Researcher: The target is GpW, from Gammaproteobacteria, and the binder is an antibody Fv with a heavy chain (HC) and a light chain (LC), each numbered straight through from its first residue.
GpW: MAYTLEQYEALKAAIAEGALSVRFADRQVTYRSIDEMIRILRLMESDLGLNANSNGGRRFASFSKGF
Starting Fv: VH: QVQLQESGPGLVKPSETLSLTCTVSGGSIENYFWSWVRQPPGKGLEWIGYIINKEFRKYNPSLKSRLTISVDMSKSQFSLTLSSATAADTAVYYCARSGFGKLGGAIDYWGQGTLVTVSS VL: DIVMTQSPLSLPVTPGEPASISCRSSQSLLNSNGKTNLAWYLQKPGQSPQLLIYLVSNRASGVPDRFSGSGSGTDFTLKISRVEAEDVGVYYCMQKTAYSSTFGQGTRLEIK

Folding the sequences together gives this model.
């Protein structure tokens, strides 16, 4: 199942804002827990090629050290 | 009731690493923001950063290069290390919990605070 | 990063009189879900901070109804309808966005 970068950024922002709901385009998803949201965030990273050590000059230090 | 308690050395020499641990009792360590906040003597509160479930961290940009926050889920503890300490790091350090959803990330529990002095 | 500016920084009040504290952010605090993560804390002398108000206007458990919060966008206000001696301390606003959290400088409320 393909994810978009826009969906990834929306979920990441919701986690950081302390929300359990994320608006994707014109629908809203409510998660059971933040743990579920983080698990889905990691799936999105894998699908999009955004792993913990692969910023490729663009790697997000924010995942290991903050946003 | 949830309780948070800071522990660690009260005196740190300049250039050494400041290290603190927060022990969480009376509640789950999972699915909360676990935050550090500091207050230099006579000054205001400064947010340091947080961790969620080992995997998601956010740091104050001014401290980020020297800062590590970690959690030990099995011990219900989270910790702070701040390398290359200077006198400017002298402060009361608070650990804190924030919830998700209803509270909007507001801190609902604070530790007692512990003074750390950076002095030779 | 988002700067939170409080005014006044010092607020002497006669007991029984109202008090008002302003907090302004350098940019809008409205998040993508239409909520605003703005909180108020009180630090009484010699104590840890305690939560008063969350999400702009909601009182935390056990907080008296003489405390109220309001505002939107970049401008926020904490009001105390009748100040009591136990309200002495330093009041902080705090924001939480996707990128960081920041506190205001604090407002010291004193009985005059």
């Amino acid at each position: 199942m393909a994810y978009t970068l826009e969906q990834y950024e929306a979920l990441k922002a919701a986690i950081a804002e302390g929300a359990l709901s994320v608006r994707f385009a014109d629908r809203q998803v409510t998660y059971r827990s933040i743990d579920e949201m983080i698990r889905i965030l990691r799936l999105m990273e894998s699908d999009l090629g955004l792993n913990a050590n692969s910023n490729g000059g663009r790697r997000f230090a924010s995942f290991s050290k903050g946003f | 009731q949830v309780q948070l308690q800071e522990s660690g050395p009260g005196l740190v020499k300049p250039s050494e690493t400041l290290s603190l641990t927060c022990t969480v009792s009376g509640g789950s360590i999972e699915n909360y923001f676990w935050s550090w906040v500091r207050q230099p003597p006579g000054k205001g509160l400064e947010w340091i950063g947080y961790i969620i479930n080992k995997e998601f961290r956010k740091y104050n940009p001014s401290l980020k290069s020297r800062l590590t926050i970690s959690v030990d889920m099995s011990k219900s503890q989270f910790s702070l290390t701040l390398s290359s300490a200077t006198a400017a790091d002298t402060a009361v350090y608070y650990c804190a919990r924030s919830g998700f959803g209803k509270l909007g990330g507001a801190i609902d529990y604070w530790g007692q605070g512990t003074l750390v002095t950076v002095s030779s | 990063d988002i700067v939170m500016t409080q005014s006044p920084l010092s607020l002497p009040v006669t007991p029984g009189e109202p008090a008002s504290i302003s907090c302004r952010s350098s940019q809008s605090l409205l998040n993508s879900n239409g909520k605003t993560n703005l909180a108020w804390y009180l630090q009484k002398p010699g104590q840890s901070p305690q939560l008063l108000i969350y999400l702009v206007s909601n009182r935390a458990s056990g907080v008296p109804d003489r405390f109220s919060g309001s505002g939107s966008g970049t401008d926020f206000t904490l009001k105390i309808s009748r100040v009591e001696a136990e309200d002495v301390g330093v009041y902080y606003c705090m924001q939480k966005t996707a990128y960081s959290s920041t506190f205001g400088q604090g407002t010291r409320l004193e009985i005059k």
What should I keep in mind about the answers?

Modeller: The structures and the binding effects alike are computed, not measured, and could be wrong.

Researcher: Take HC N53H + F100N. Asn53, in CDR-H2, only grazes GpW's Ile34 and Asp35. Phe100, in CDR-H3, packs against Gly18, Leu20 and Ile34. Could this pair of edits cost the binder some of its grip on the target?

Modeller: Yes, the grip is predicted to loosen, and by a large margin. The model finds no placement of this mutant it can trust, so there are no new contacts to read. A likely reason is that asparagine puts a polar group where Phe100 had covered Leu20 and Ile34, though the histidine arrives at the same time and could share the blame. The parent sequence stays as it was.

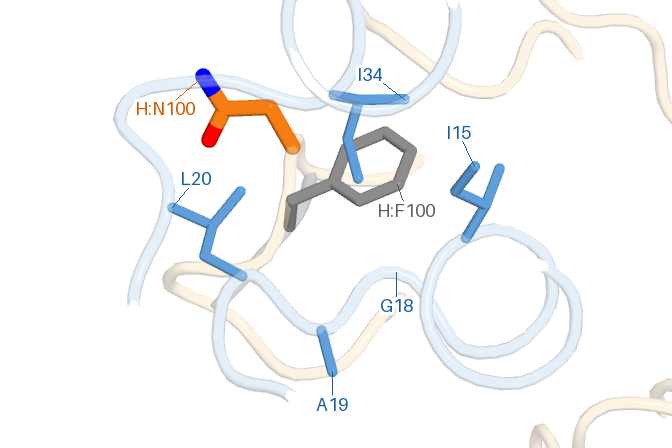
HC F100N beside GpW's Gly18, Leu20 and Ile34, with the old side chain in gray, the new one in orange and the target's residues in blue. Dashes in these pictures mark polar contacts in a single prediction; only those that persist from model to model count as bonds in the text.

Researcher: Now keep that position greasy: HC F100I + LC A98V. Phe100 has the same contacts as before, and LC Ala98, in CDR-L3, rests on Ala13 and Glu17 of GpW's first helix. Judge this variant: does binding to the target drop?

Modeller: Yes, predicted binding drops, plainly though less drastically than with the previous mutant. Again no reliable placement emerges. Isoleucine is nonpolar, so polarity can't be the complaint here; the loss of the flat aromatic ring is a possible one. The valine edit isn't isolated, so it may contribute. The parent sequence is unchanged.

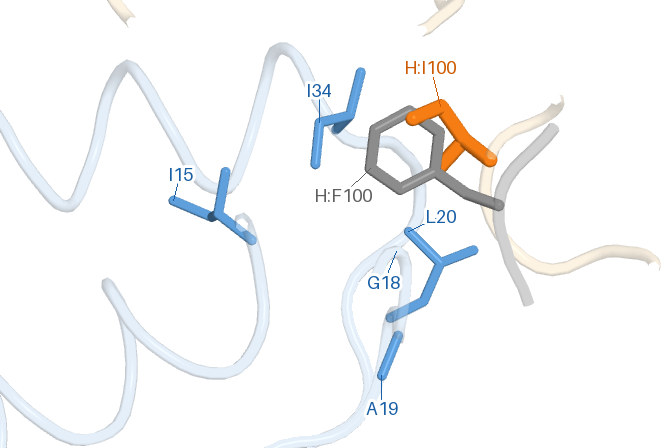
HC F100I beside GpW's Gly18, Leu20 and Ile34.

Researcher: Next, HC E55Y + LC A98K. Glu55, in CDR-H2, packs on Ile38 and makes a hydrogen bond to Arg42 through its own backbone. Ala98 still sits on Ala13 and Glu17. If these edits were made, would binding to the target suffer?

Modeller: No, binding is predicted to improve, by a clear step. Tyr55 now packs on Arg42, while Lys98 keeps touching Ala13 and Glu17. Nearby, HC Asn31 gains packing on Asp35, and HC Asn53 and Phe56 both reach Ile38; HC Phe33 lets go of Ala16. A lysine beside Glu17 brings opposite charges together, which may help, but the two edits can't be separated. Both are carried forward into the parent sequence.

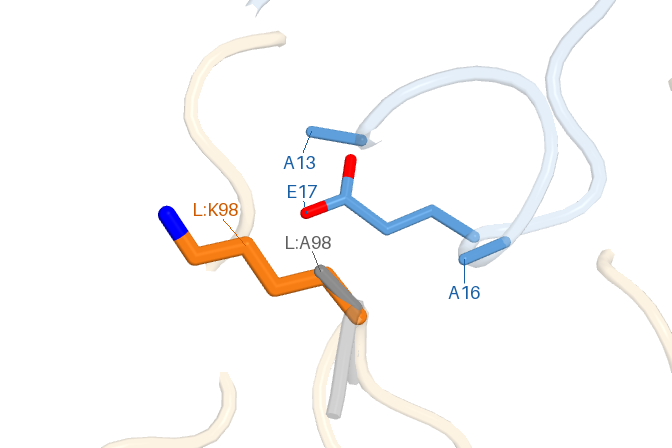
LC A98K beside GpW's Ala13, Ala16 and Glu17.

Researcher: I wonder if you could help me understand the effect of HC Y55G + G101L on how well the binder recognises the target. Tyr55 packs on Arg42, and Gly101, in CDR-H3, shares a backbone-to-backbone hydrogen bond with GpW's Gly18.

Modeller: Recognition is predicted to suffer, plainly. Leu101 keeps the backbone bond and even adds packing on Ala19 and Leu20, but Gly55 merely brushes Ile38 and Arg42. The whole binder shifts: HC Phe33 regains Ala16, while HC Asn31 loses Asp35 and HC Asn53 loses Ile38. Glycine has no side chain to lay over Arg42, which probably hurts. The parent sequence keeps Tyr55 and Gly101.

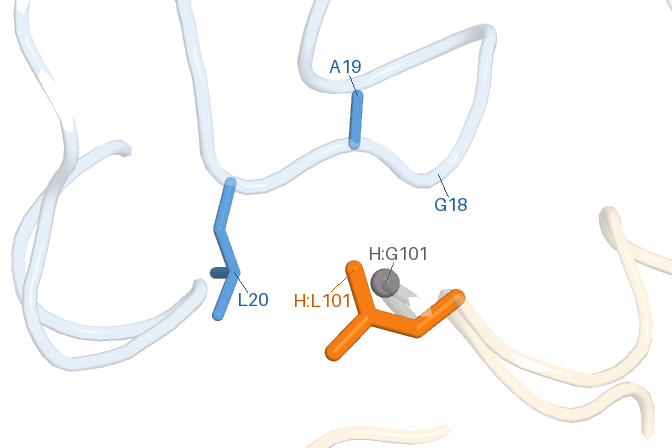
HC G101L beside GpW's Gly18, Ala19 and Leu20.

Researcher: What's HC F56D + LC T97A likely to do to binding? Phe56, in CDR-H2, is buried among Lys12, Ile15, Ala16, Ile38 and Leu41, between two of GpW's helices. LC Thr97 has only a light touch on Ala16 and Glu17.

Modeller: Likely diminish it, and the predicted loss is large. The model can't settle on how this mutant would sit. Aspartate is charged and short, a poor match for a pocket lined by Ile15, Ile38 and Leu41, so that edit is the more likely culprit, though the pair was changed together. The parent sequence stands.

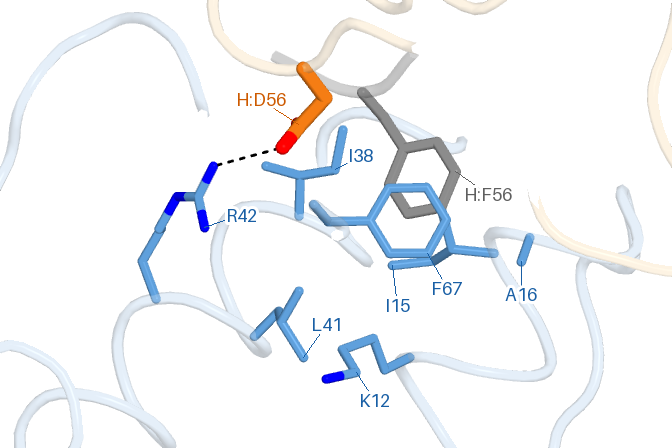
HC F56D beside GpW's Lys12, Ile15, Ala16, Ile38 and Leu41.

Researcher: Could HC F56L + LC N31F cost the binder some of its grip on the target? Phe56 occupies the same pocket, and LC Asn31, in CDR-L1, packs on Glu17.

Modeller: Yes, the grip is predicted to loosen, again by a lot, and no dependable placement comes out. Leucine is as greasy as the pocket but smaller than phenylalanine and without its ring, so filling may matter as well as polarity. The light-chain edit also swaps a polar residue for a greasy one next to charged Glu17, so the cause stays open. Neither edit enters the parent sequence.

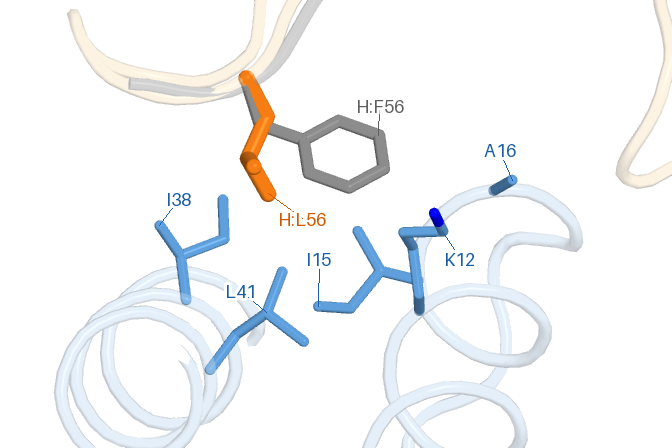
HC F56L, laid onto the earlier design's pose, beside GpW's Lys12, Ile15, Ala16, Ile38 and Leu41.

Researcher: Judge the HC Y55L + LC T97E variant: does binding to the target drop? Tyr55 packs on Arg42, and LC Thr97 lies lightly against Ala16 and Glu17.

Modeller: Yes, it is predicted to drop sharply, with the mutant's position on GpW left unresolved. One plausible reason is that a glutamate at LC 97 would bring a second negative charge close to Glu17. Leucine also gives up the aromatic ring that lay on Arg42, and nothing here tells the two effects apart. The parent sequence doesn't change.

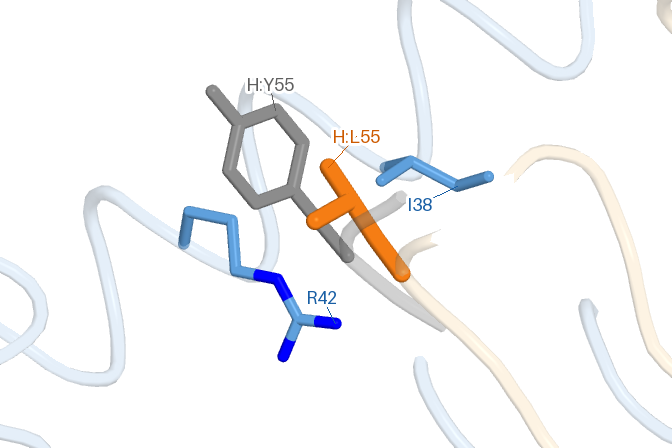
HC Y55L beside GpW's Ile38 and Arg42.

Researcher: If HC E30D + G101I were made, would binding to the target suffer? Glu30, in CDR-H1, sits near Asp35, negative beside negative. Gly101 holds its backbone bond to Gly18.

Modeller: Yes, binding is predicted to suffer, to a plain degree. Asp30 makes no lasting contact with GpW. Ile101 keeps the backbone bond and adds packing on Leu20, yet the binder shifts, and HC Asn31 loses Asp35 while HC Asn53 loses Ile38. Those losses may outweigh the new packing. Glu30 and Gly101 remain in the parent sequence.

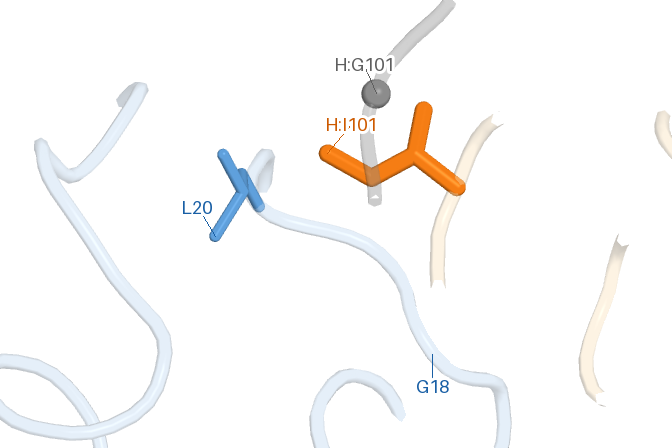
HC G101I beside GpW's Gly18 and Leu20.

Researcher: I wonder if you could help me understand the effect of HC I52Q + F56M on how well the binder recognises the target. Ile52, in CDR-H2, packs on Ile34 and Ile38, next door to Phe56 in its pocket.

Modeller: Recognition is predicted to suffer badly, and the model offers no trustworthy placement. Glutamine sets a polar group against two isoleucines, a likely cost. Methionine is still nonpolar but lacks the ring, as leucine did at that position. With both changed at once, the damage can't be divided. The parent sequence is as before.

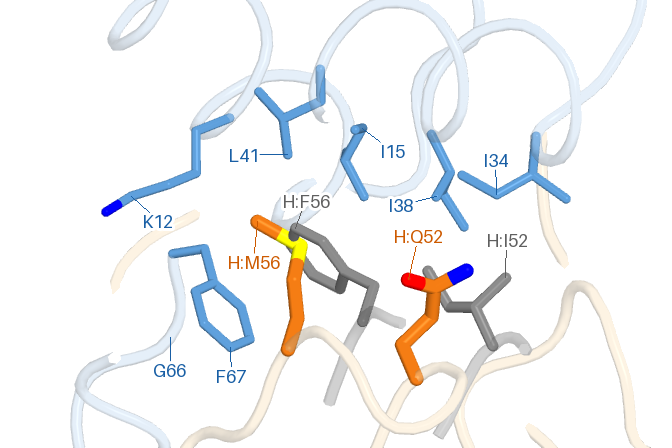
HC I52Q and F56M beside GpW's Ile15, Ile34, Ile38 and Leu41.

Researcher: What's HC E30H + G104R likely to do to binding? Glu30 is the residue with a like charge near Asp35, and Gly104, in CDR-H3, just reaches Glu17.

Modeller: Likely enhance it; the predicted gain is clear. His30 now hydrogen-bonds to Asp35, and Arg104 packs on Ala19. Replacing a negative neighbour of Asp35 with a residue that can bond to it is a sensible explanation, though Arg104 may deserve part of the credit. Both edits join the parent sequence.

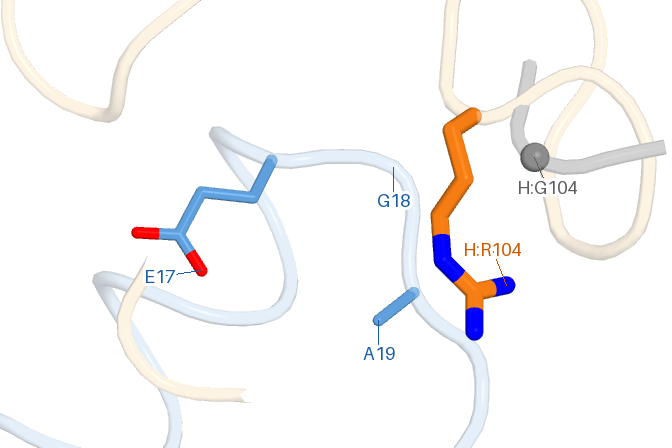
HC G104R beside GpW's Glu17, Gly18 and Ala19.

Researcher: Could HC F33W + F100R cost the binder some of its grip on the target? Phe33, in CDR-H1, packs on Gly18. Phe100 now covers Ile15 as well as Gly18, Leu20 and Ile34.

Modeller: Yes, a much looser grip is predicted. Trp33 holds Gly18 and adds Ile34, but Arg100 barely reaches Ile34 and drops the rest. The hydrogen bonds from HC His30 to Asp35 and from HC Gly101 to Gly18 disappear too. A charged arginine is a poor stand-in for a ring among greasy residues, which may explain much of this, though the tryptophan isn't cleared. The parent sequence keeps both phenylalanines.

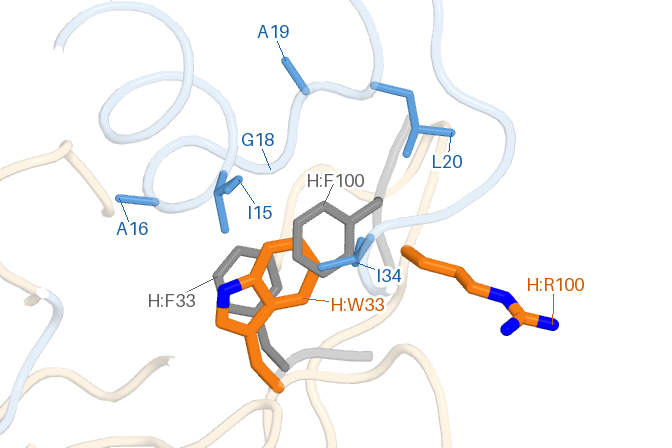
HC F33W and F100R beside GpW's Ile15, Gly18, Leu20 and Ile34.

Researcher: Judge the HC N53Q + F100L variant: does binding to the target drop? Asn53 packs on Ile38, and Phe100 has the four contacts just described.

Modeller: Yes, it is predicted to drop by a large amount. Gln53 keeps Ile38 and gains a hydrogen bond to Asp35, and HC Asn31 adds packing on Ile34. Leu100, however, holds only Gly18 and Ile34, losing Ile15 and Leu20. The smaller, ringless side chain probably covers too little, although the contacts alone hardly account for so big a fall. The parent sequence is kept.

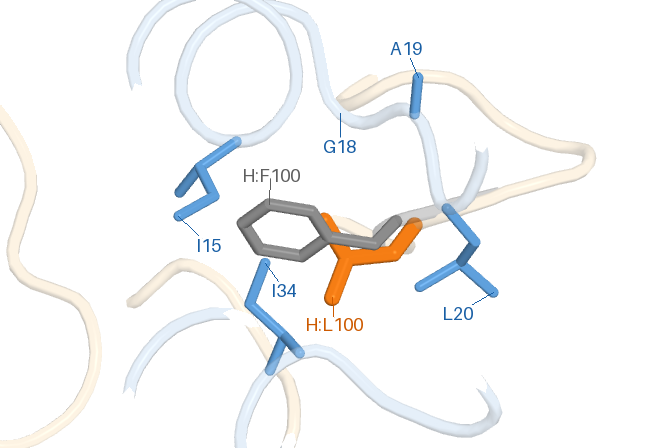
HC F100L beside GpW's Ile15, Gly18, Leu20 and Ile34.

Researcher: If HC N31R + F33V were made, would binding to the target suffer? Asn31, in CDR-H1, packs on Asp35 and its side chain hydrogen-bonds to the backbone of Ile34 and Asp35. Phe33 packs on Gly18.

Modeller: Yes, it is predicted to suffer heavily. Arg31 only skims Ser33, Ile34 and Asp35, Val33 has no stable contact with GpW, and HC Ile52 loses Ile38. Arginine's charge ought to suit Asp35, so charge doesn't explain the result; the lost hydrogen bonds and the lost ring together are a better guess. Asn31 and Phe33 stay in the parent sequence.

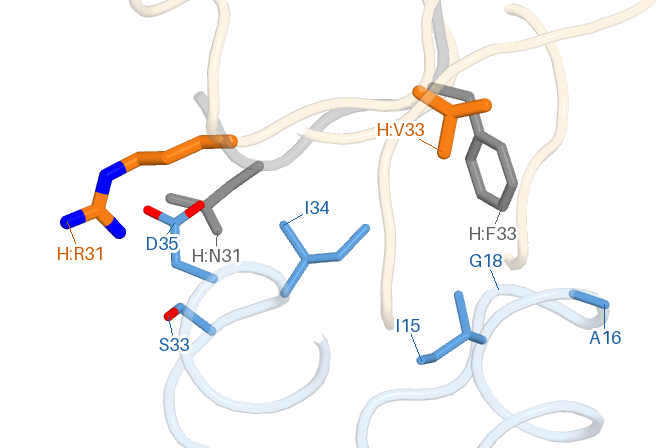
HC N31R and F33V beside GpW's Gly18, Ser33, Ile34 and Asp35.

Researcher: I wonder if you could help me understand the effect of HC I52Q + Y55F on how well the binder recognises the target. Ile52 packs on Ile34 and Ile38; Tyr55 packs on Ile38 and Arg42.

Modeller: Recognition is predicted to suffer greatly. Gln52 still lies against both isoleucines, and Phe55 keeps Arg42 but gives up Ile38. The contact changes look small for such a loss. Polar glutamine against greasy neighbours is the likeliest reason, but the phenylalanine can't be ruled out. The parent sequence retains Ile52 and Tyr55.

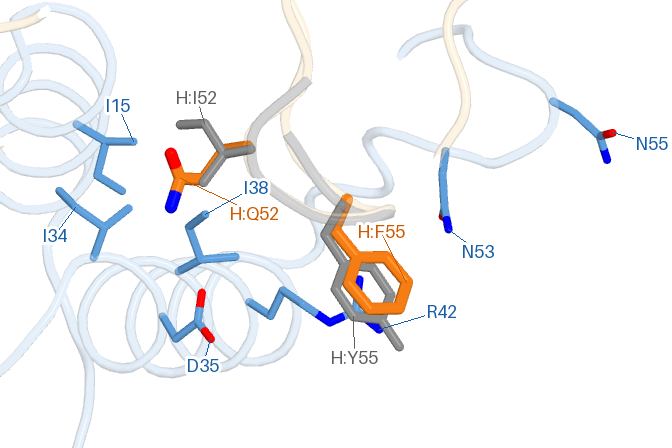
HC I52Q and Y55F beside GpW's Ile34, Ile38 and Arg42.

Researcher: What's HC R57L + K58R likely to do to binding? Both lie in CDR-H2. Arg57 has no lasting contact with GpW, and Lys58 merely grazes Ala16.

Modeller: Likely nothing; predicted binding is about the same. Leu57 lightly touches Phe60 and Ala61, and Arg58 does the same with Ala16 and Phe60. Such faint contacts, before and after, presumably carry little weight. With no gain to show, the edits are left out of the parent sequence.

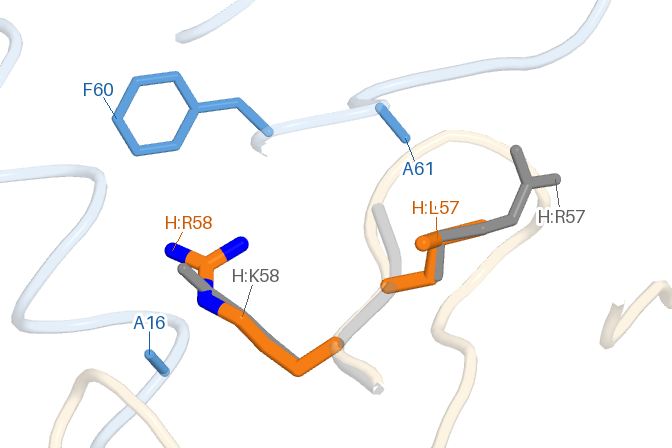
HC R57L and K58R, with the old binder laid onto the new pose, beside GpW's Ala16, Phe60 and Ala61.

Researcher: Could HC Y55W + G101D cost the binder some of its grip on the target? Tyr55 packs on Ile38 and Arg42, and Gly101 has its backbone bond to Gly18.

Modeller: No, the grip is predicted to tighten, by a clear step. Trp55 packs on the same two residues. Asp101 keeps the backbone bond and adds packing on Leu20, a contact HC Phe100 gives up. Tryptophan's larger ring may cover Ile38 and Arg42 better, but the contact list doesn't show that directly, and the aspartate could matter as much. Both edits go into the parent sequence.

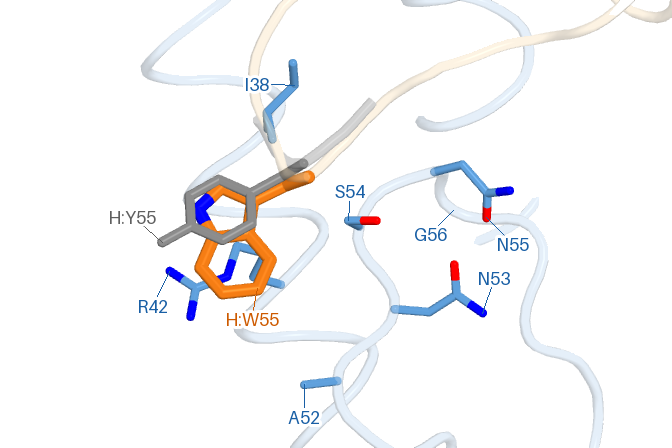
HC Y55W beside GpW's Ile38 and Arg42, with the nearby stretch from Ala52 to Gly56.

Researcher: Judge the HC W55Y + LC K96Q variant: does binding to the target drop? Trp55 packs on Ile38 and Arg42, and LC Lys96, in CDR-L3, slightly touches Ala16.

Modeller: No, it is predicted to hold steady. Tyr55 packs on the same pair and adds a hydrogen bond to Arg42, while the Gln96 side chain hydrogen-bonds to the backbone of Ala16. Tyrosine and tryptophan are both large and aromatic, which may be why they trade so evenly, unless one edit hides a cost of the other. The parent sequence keeps Trp55 and Lys96.

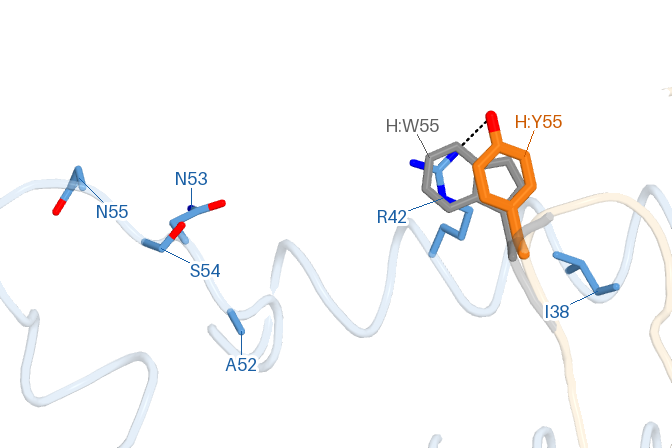
HC W55Y beside GpW's Ile38 and Arg42, with the nearby stretch from Ala52 to Asn55.

Researcher: If HC I52S + W55Y were made, would binding to the target suffer? Ile52 packs on Ile34 and Ile38, and Trp55 on Ile38 and Arg42.

Modeller: Yes, binding is predicted to suffer, plainly. Ser52 hardly touches the two isoleucines, while Tyr55 keeps both of Trp55's partners. HC Asn31 gains a hydrogen bond to Asp35 through its own backbone, and HC Phe33 adds Ile15, without making up the loss. Since W55Y came at no evident cost alongside LC K96Q, the small, polar serine is the likelier cause. The parent sequence stays put.

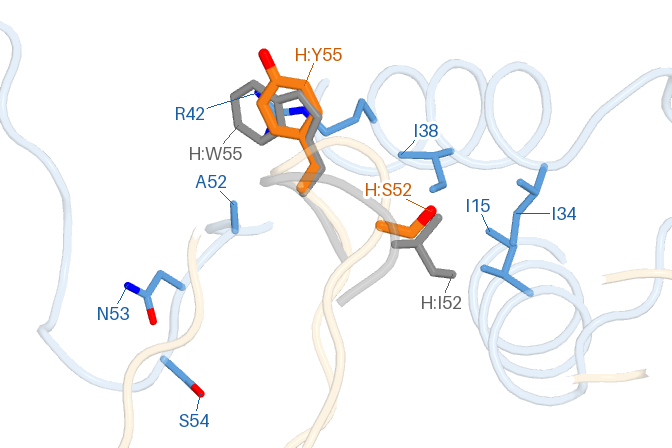
HC I52S and W55Y beside GpW's Ile34, Ile38 and Arg42.

Researcher: Which design is the best overall, then?

Modeller: The parent sequence that took in HC Y55W + G101D. Against the starting Fv it carries HC E30H, Y55W, G101D and G104R plus LC A98K, and its predicted binding is far better.
Best Fv: VH: QVQLQESGPGLVKPSETLSLTCTVSGGSIHNYFWSWVRQPPGKGLEWIGYIINKWFRKYNPSLKSRLTISVDMSKSQFSLTLSSATAADTAVYYCARSGFDKLRGAIDYWGQGTLVTVSS VL: DIVMTQSPLSLPVTPGEPASISCRSSQSLLNSNGKTNLAWYLQKPGQSPQLLIYLVSNRASGVPDRFSGSGSGTDFTLKISRVEAEDVGVYYCMQKTKYSSTFGQGTRLEIK

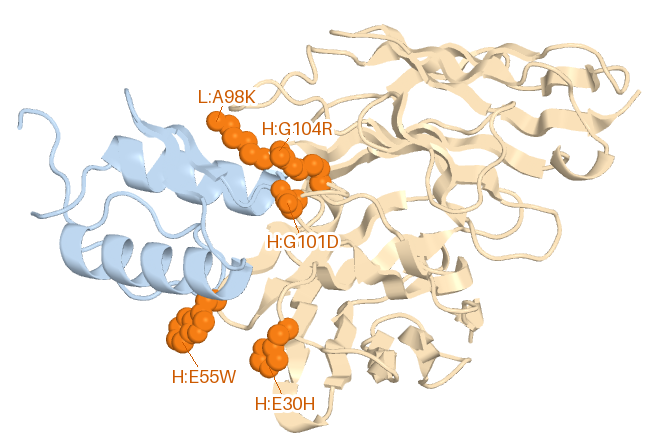
The whole final complex, with GpW in pale blue, the binder in pale orange and the side chains that differ from the start as orange spheres.

Researcher: What does GpW want from a binder?

Modeller: The predictions favor a greasy, well-filled centre with polar contacts around it. HC Phe56 fills the pocket formed by Lys12, Ile15, Ala16, Ile38 and Leu41; every mutant with aspartate, leucine or methionine there fares far worse, always with a second edit present. HC Phe100 looks just as demanding: asparagine, isoleucine, arginine and leucine all come with losses. Keep a phenylalanine at both.

HC 52 should stay nonpolar against Ile34 and Ile38, since glutamine and serine both accompany losses. At HC 55, a large aromatic over Ile38 and Arg42 is favored: tyrosine and tryptophan do well, glycine and leucine appear in losing pairs, and phenylalanine is untested apart from I52Q. HC Phe33 is best kept near Gly18, though neither tryptophan nor valine was tried alone.

Around Asp35, the predictions favor HC Asn31 and a histidine at HC 30, and advise against an acid at HC 30. Near Glu17, a lysine at LC 98 fits the charge, and a glutamate at LC 97 is best avoided. HC 101 should preserve the backbone bond to Gly18; aspartate there belongs to a winning pair, leucine and isoleucine to losing ones. Arginine at HC 104, against Ala19, also comes from a winning pair, so its own share is unknown. HC 57 and 58 seem to matter little.